# Fitting a minibinder to a mixed polar and nonpolar surface

How can one small protein cover nonpolar side chains while also satisfying the charged groups around them? That is the problem posed by this largely helical site on bacterial 2-C-methyl-D-erythritol 2,4-cyclodiphosphate synthase. Structures and outcomes alike are computed: a prediction, not an assay, decides each verdict.

Target sequence: MRIGHGYDVHRLVEGRKLIIGGVLIEHSLGLLGHSDADVLLHAVMDSLLGAAGLGDIGKHFPDSAQEYKDVSSVVLLKKVANILDENAYIIENIDATIIAQKPKLAPYIEKMKEVICSTLKISSNQLNIKATTEEGLGFTGNESGISAHSVCLLNSVRDAFYVSRDMKDCTACDGCRGKG

Starting binder, 73 residues: MNALYDPSRNILFLEEPEKEEERVLKFPPGSSPADDGLTVEVDGNTVTVTTPAGTVYRAEFYPKARVLYAEEV

In silico complex, binder last:
Amino acid sequence: MRIGHGYDVHRLVEGRKLIIGGVLIEHSLGLLGHSDADVLLHAVMDSLLGAAGLGDIGKHFPDSAQEYKDVSSVVLLKKVANILDENAYIIENIDATIIAQKPKLAPYIEKMKEVICSTLKISSNQLNIKATTEEGLGFTGNESGISAHSVCLLNSVRDAFYVSRDMKDCTACDGCRGKG
Amino acid sequence: MNALYDPSRNILFLEEPEKEEERVLKFPPGSSPADDGLTVEVDGNTVTVTTPAGTVYRAEFYPKARVLYAEEV
């Protein structure tokens, strides 16, 4: 099994939509970036790529590529899912934290889970999303930015296969005739 | 072809003797196909899994895919 971690931060500015976890959030400010600046999805993608040993989103989707300007991060997340599929990794679990003083994110969390789980083709019990303030401290606490962390656990197809074979062989042995 | 179902992940491992790399088929979230008795057929770019109950799952192969996502037919 392999662990990965992702962290991302974006500045809050006027004139941008606030999109987090693929969900449009009603707020007077939005996040600045080259894509839709979805801080949660960027942290998730970096955690997945990191666990796979494949670098980060900047390596795979460079800012110099005009095709990604203001593109939906859900599209990029699907591309990361395909990269994991091609490298024979299975997502076991994702645990993520959004750090935002405002707005309140609790009403949006379930929709964010729906978007991410459907994009990654995982069950809802494989993803947890938490939101917290920064107690008014620092750049998140003074509403200058929003940040996110993601931790994930991947398994390789090969390792998952050997574990599953061993478990089946263990349950199949009892009551069988011993090898001659 | 040999196949091994993992109910904890809801995936089917495809043991393909002529290939060096394992492939898996992931069943739809919330499905419960069966612990054994699955019939697996590969025809061109299509993998079809039939359960003992007669339910059919199908996934489309693309060249680099090592994890295939099945849909109920």

Initially, binder strand residues L4, F13 and V24 cover the target patch around V157, A160 and F161. Binder R9 pairs with target E92, while binder R66, V67 and Y69 gather around target D85. Each variant is made from, and compared with, the best design so far, called the template. All swaps are in the binder.

## Variant 1

Q: Will D36L let the binder engage the target more strongly?

A: No, it is predicted to engage less strongly. Binder loop residue D36 has no steady target contact, yet with leucine there the complex cannot be placed reliably. The contacts do not explain this loss.

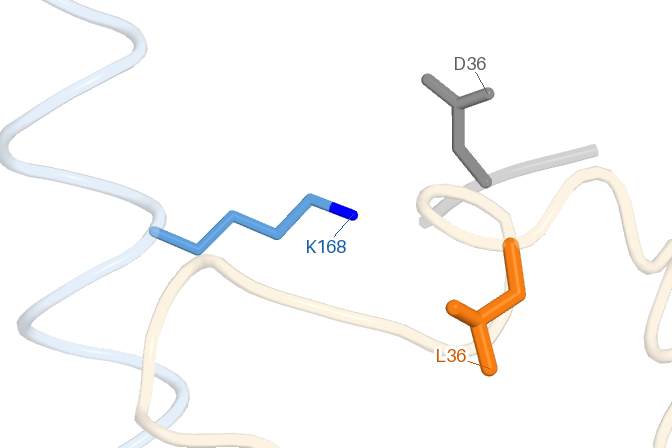
D36L is overlaid on the template's pose near target K168, with the old side chain gray, the new one orange and the target blue. Throughout, dashed lines are the polar contacts of just the one model drawn; the text follows the consensus of the predictions, so the two can differ.

## Variant 2

Q: Should I prioritize E22D+V24M when choosing which binders to make?

A: No, predicted binding falls. On the binder's third strand, E22 forms a salt bridge with target R158 and V24 rests against target V157. The variant has no dependable bound arrangement. The shorter aspartate may not reach its partner, or methionine may crowd the patch, but their effects cannot be separated.

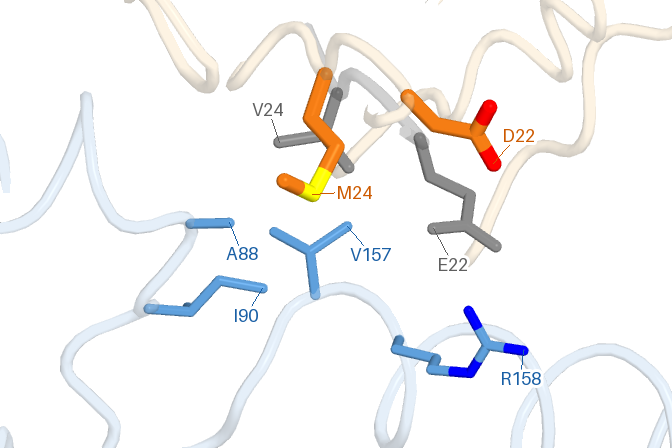
E22D+V24M is overlaid on the template's pose beside target A88, I90, V157 and R158.

## Variant 3

Q: Does D6G give the target a stronger partner than the template?

A: No, a weaker one is predicted. D6, on the binder's first strand, hydrogen-bonds to target S164. Glycine has no side chain to make that bond and may also loosen the strand. Either could explain why the binder's placement becomes uncertain.

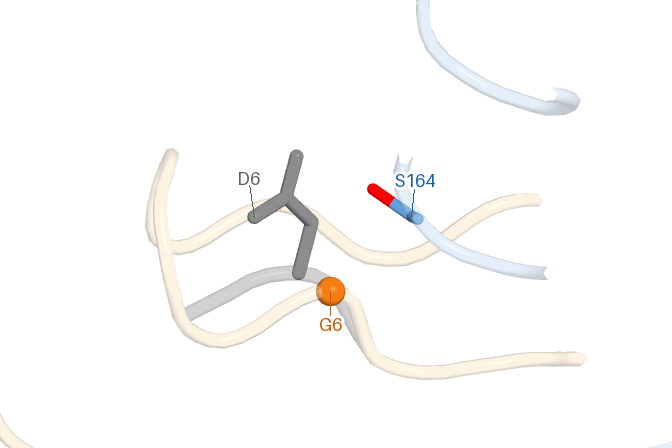
D6G is shown beside target S164.

## Variant 4

Q: I need a binder at least as good as the template. Does L4D+Y62H clear that bar?

A: No, it is predicted to fall short. L4, on the binder's first strand, nestles among target F161, S164, R165 and K168, while binder loop residue Y62 touches target E86. The variant yields no trustworthy complex. Burying a charge in place of leucine is a plausible cost, although Y62H may contribute.

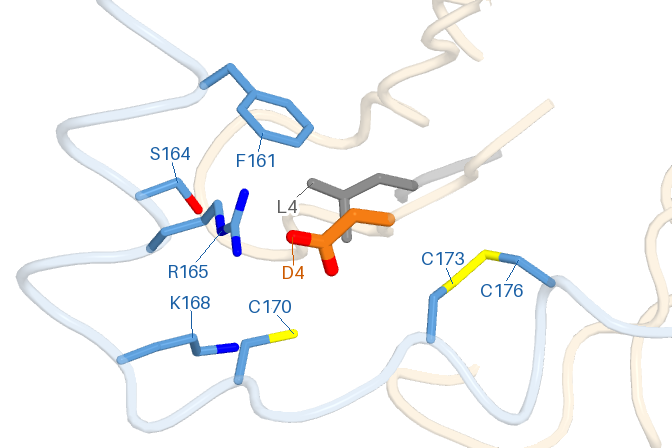
L4D is shown with nearby target residues, including F161, S164, R165 and K168.

## Variant 5

Q: How does D36T change affinity for the target?

A: Predicted affinity stays about the same, and the template is retained. Like aspartate, threonine in this binder loop makes no lasting target contact. The negative charge therefore seems dispensable, and a small polar residue may simply suit the loop better than leucine.

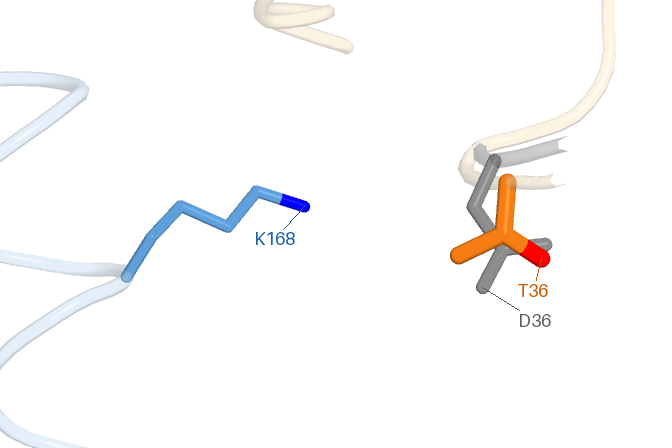
D36T is shown with target K168.

## Variant 6

Q: In which direction does E22I shift affinity?

A: Upward, according to the prediction. The binder's third strand gives up its salt bridge to target R158, and isoleucine instead lies against target V157, R158 and F161. Covering this nonpolar surface seems worth more than an ion pair that must compete with water. E22I joins the template.

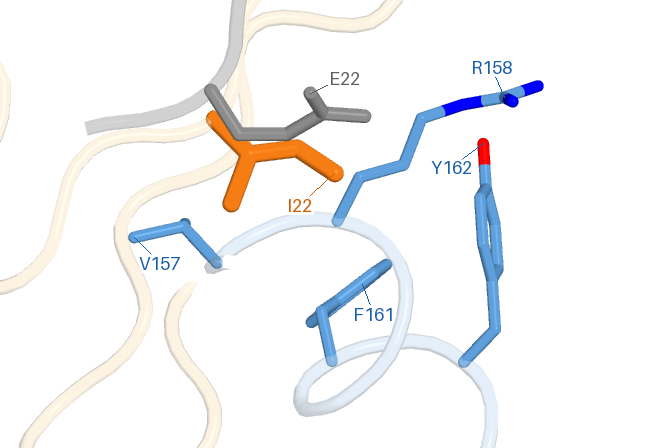
E22I is shown with target V157, R158, F161 and Y162.

## Variant 7

Q: Will R9N let the binder engage the target more strongly?

A: No, modelled binding weakens. Binder loop residue R9 forms a salt bridge with target E92, whereas the short, neutral asparagine finds no steady partner. Elsewhere, binder F13 gains contact with target S164, and binder Y62 loses a hydrogen bond to target E86. The missing charge pair is the simplest explanation.

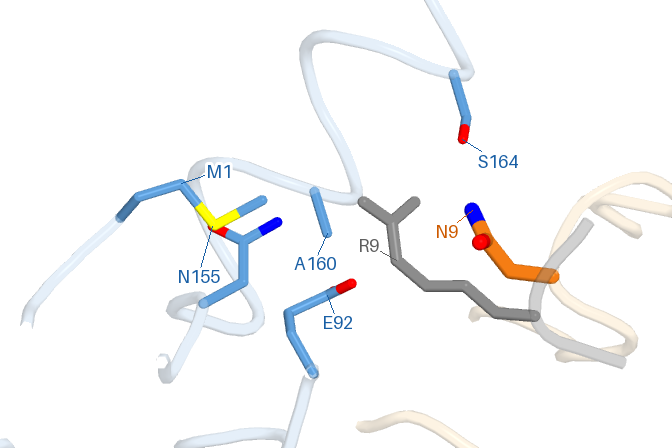
R9N is shown with target M1, E92, N155, A160 and S164.

## Variant 8

Q: Does D6L+R9A deserve priority among binders to make?

A: No, predicted binding falls sharply. The swaps remove the binder groups that hydrogen-bond to target S164 and pair with target E92, and no reliable placement remains. This fits the earlier losses at both positions, although each swap's share is unknown.

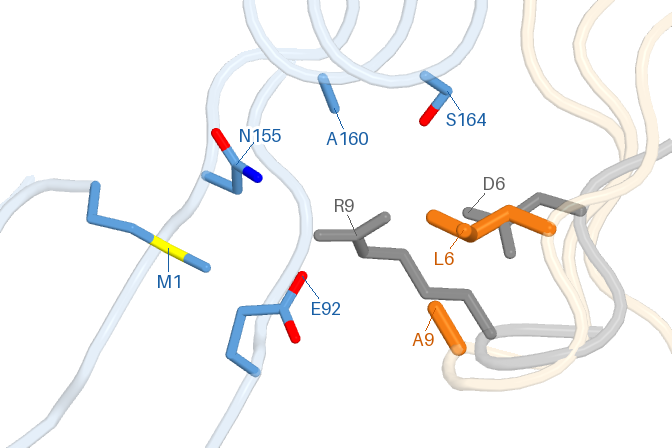
D6L+R9A is shown with target M1, E92, N155, A160 and S164.

## Variant 9

Q: Could you check whether Y69H gives the target a stronger partner?

A: Yes, a stronger partner is predicted. On the binder's seventh strand, histidine keeps tyrosine's hydrogen bond to target D85 and its contact with target K121, but no longer packs against that aspartate. Binder V67 gains a backbone hydrogen bond with target D85 and binder P29 regains contact with target I122, while binder Y62 loses its hydrogen bond to target E86. The smaller ring may let the backbones settle closer. Y69H joins E22I in the template.

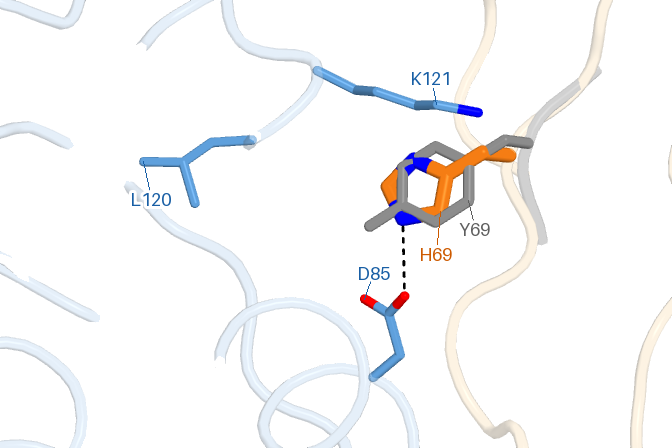
Y69H is shown with target D85, L120 and K121.

## Variant 10

Q: I need to match or beat the template. Does F13I manage that?

A: No, it falls short in the prediction. On the binder's second strand, F13 spans target V157, A160 and F161, of which isoleucine reaches only F161. Binder L4 also loses target F161 and R165, and binder D6 loses its hydrogen bond to target S164. New contacts from binder I11 to target I90 and binder V67 to target A88 apparently cannot replace the broad ring's coverage.

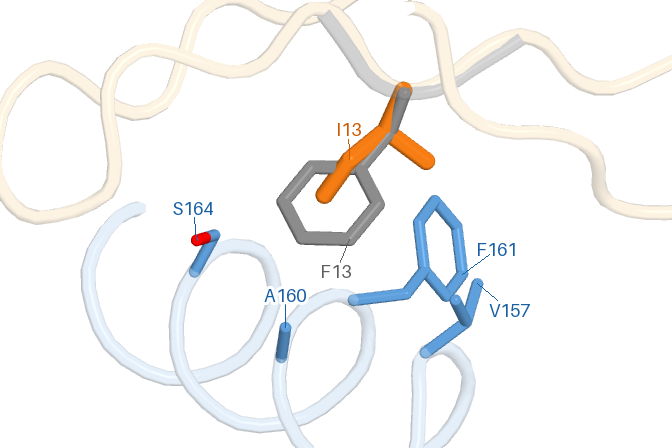
F13I is shown with target V157, A160, F161 and S164.

## Variant 11

Q: What does R9K+P29I do to affinity?

A: It leaves predicted affinity about the same, so neither swap is kept. Lysine preserves the salt bridge to target E92, suggesting that a long, positive side chain is what matters there. In another binder loop, isoleucine extends proline's contact with target I122 to K121 and S123, and binder F13 also picks up target S164. These additions bring no net benefit.

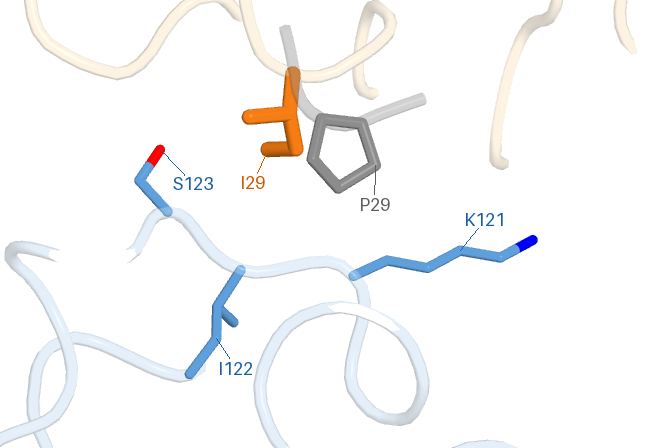
P29I is shown with target K121, I122 and S123.

## Variant 12

Q: Which way does Y62N+K64Q move affinity?

A: Neither way; computed affinity is about level, and the template stands. Both original binder loop residues lean on target E86. Glutamine maintains that contact, while asparagine has no steady partner. Neither the ring nor the positive charge appears essential here.

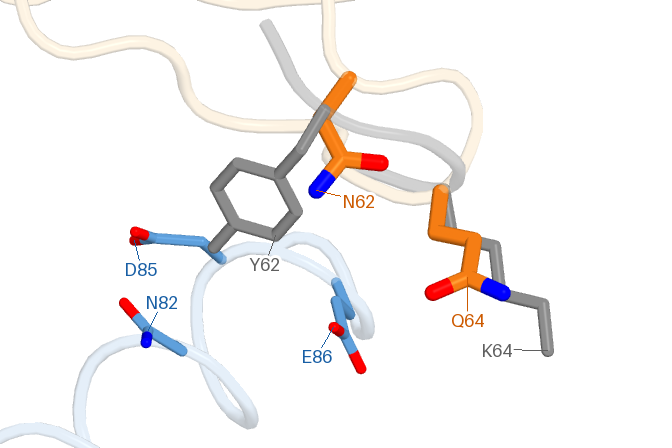
Y62N+K64Q is shown with target N82, D85 and E86.

## Variant 13

Q: Will P29W make the binder hold the target more strongly?

A: No, a weaker hold is expected. Binder P29 sits against target I122, whereas tryptophan meets target S123 instead. Since isoleucine keeps the original contact and is tolerated alongside R9K, the likely trouble is tryptophan's bulk rather than the loss of proline.

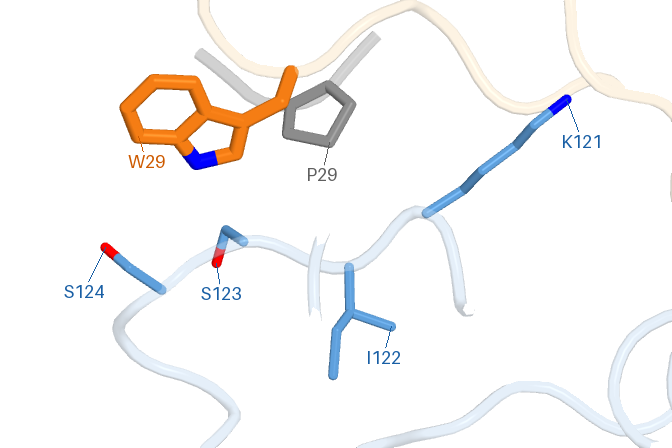
P29W is shown with target K121, I122, S123 and S124.

## Variant 14

Q: Should I put E15Q ahead of the template?

A: There is no particular reason to, as predicted binding is about unchanged. E15, on the binder's second strand, touches target F161, while glutamine makes no consistent contact. Both that contact and the charge seem to contribute little.

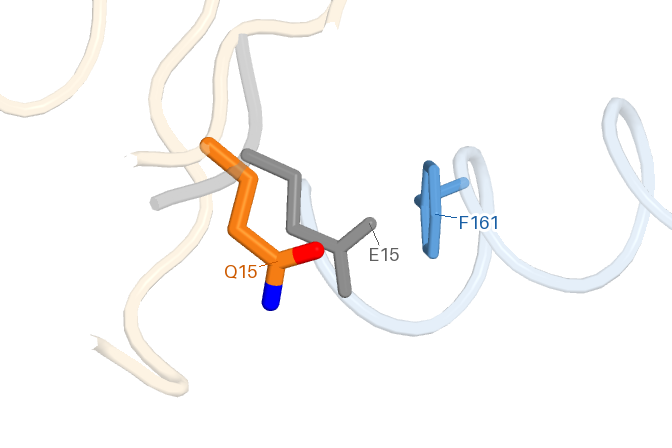
E15Q is shown beside target F161.

## Variant 15

Q: Does K64R offer the target a stronger partner?

A: No, a roughly equivalent one is predicted, and the template keeps lysine. Arginine retains this binder loop's contact with target E86 and adds a salt bridge to it. The cost of shedding water and ordering a flexible side chain may cancel the attraction.

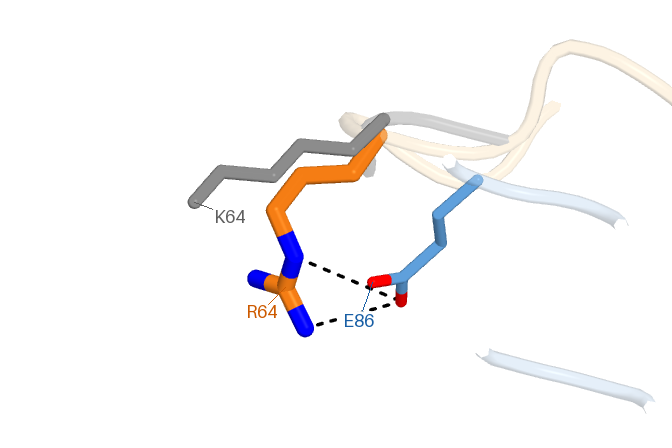
K64R is shown beside target E86.

## Variant 16

Q: With the template as the bar, does V67R clear it?

A: No, it is predicted to fall far short. V67, on the binder's seventh strand, fits against target D85, and their backbones share a hydrogen bond. Arginine only grazes that residue, and the binder shifts. Binder K26 loses its hydrogen bond to the target K121 backbone, and binder R9 and P29 lose packing against target E92 and I122, respectively, although binder I22 gains target R158. The long, charged side chain probably cannot fit where the chains approach closely.

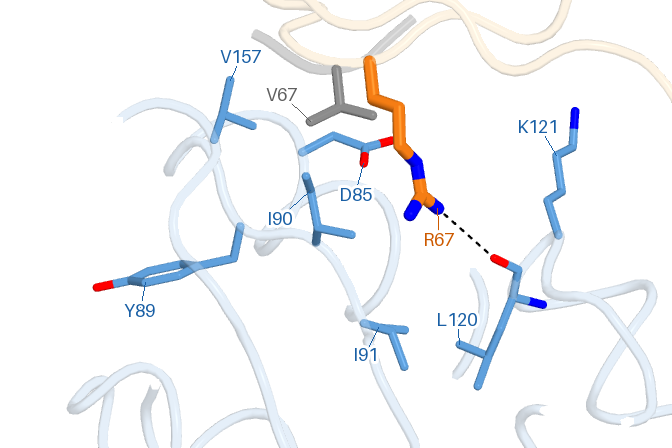
V67R is shown with nearby target residues, including D85, Y89, I90, L120 and K121.

## Variant 17

Q: How does I22V+Y62W change affinity?

A: Modelled affinity is about unchanged, so the template stays. Valine, like the template's isoleucine, contacts target V157 and F161, suggesting that either branched side chain serves. Tryptophan loses tyrosine's contact with target E86, which again seems expendable.

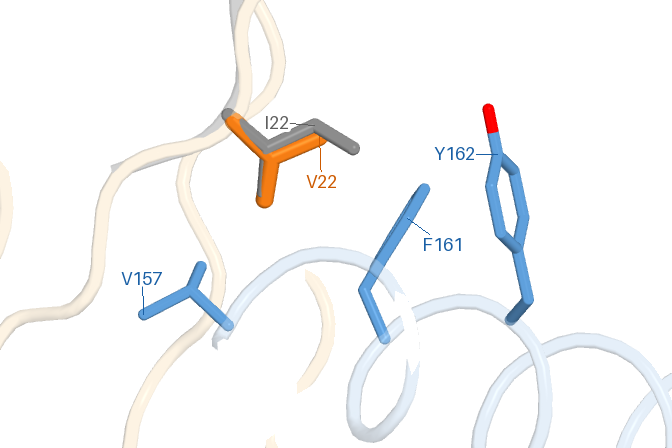
I22V is shown with target V157, F161 and Y162.

## Variant 18

Q: In which direction does V24A+Y62R shift affinity?

A: Upward; predicted affinity rises, and both swaps are kept. Alanine on the binder's third strand still touches target V157, while the loop arginine leaves target E86 and only brushes target N82 and D85. Binder I11 and I22 gain contacts with target I90 and Y162, respectively, and binder R9 loses packing against target E92 but keeps its salt bridge. Alanine may let the strands sit closer, and arginine may suit its acidic surroundings, but neither swap can be credited alone.

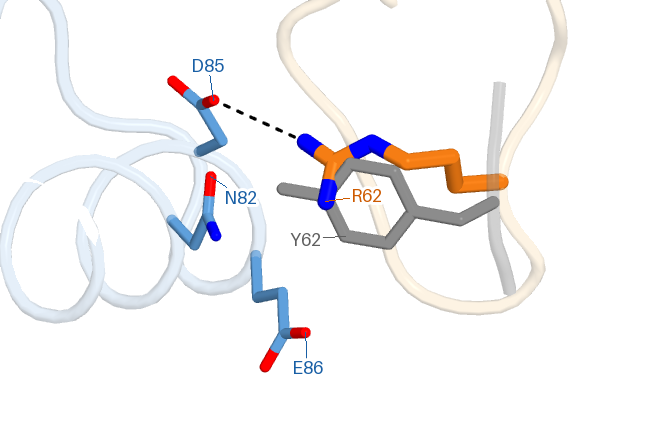
Y62R is shown with target N82, D85 and E86.

## What this target wants

The best design carries E22I+V24A+Y62R+Y69H. It is predicted to bind far better than the start, with a confidently modelled interface.

Final binder: MNALYDPSRNILFLEEPEKEEIRALKFPPGSSPADDGLTVEVDGNTVTVTTPAGTVYRAEFRPKARVLHAEEV

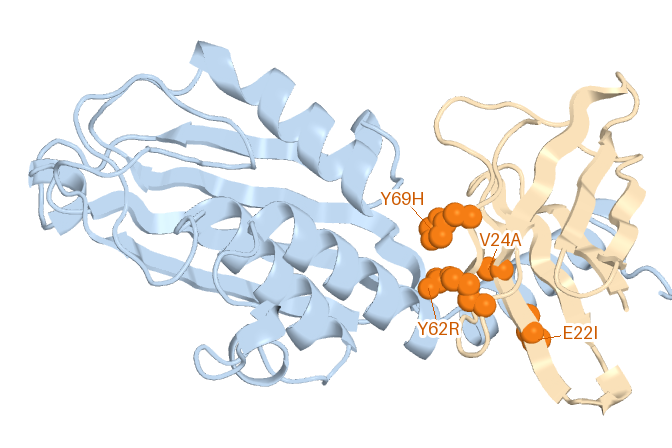
The final complex is shown with the target pale blue, the binder pale orange and the side chains that differ from the start as orange spheres.

The predictions favor nonpolar coverage of the target patch around V157 and F161: leucine at binder position 4, a broad aromatic ring at 13 and a branched hydrophobic residue at 22. Alanine at binder position 24 is favored together with arginine at 62. Around this patch, they favor binder D6 for its hydrogen bond to target S164, and a long, positive side chain at binder position 9 for target E92. Near target D85 and K121, binder V67 and H69 fit well, supported by hydrogen bonds from binder K26 and R66 to the target backbone.

The swaps tried at binder positions 15 and 64 make little predicted difference. The predictions argue against arginine at binder position 67, tryptophan at 29, isoleucine at 13, leucine at 36 and probably aspartate at 4, and against stripping the polar anchors from 6 and 9.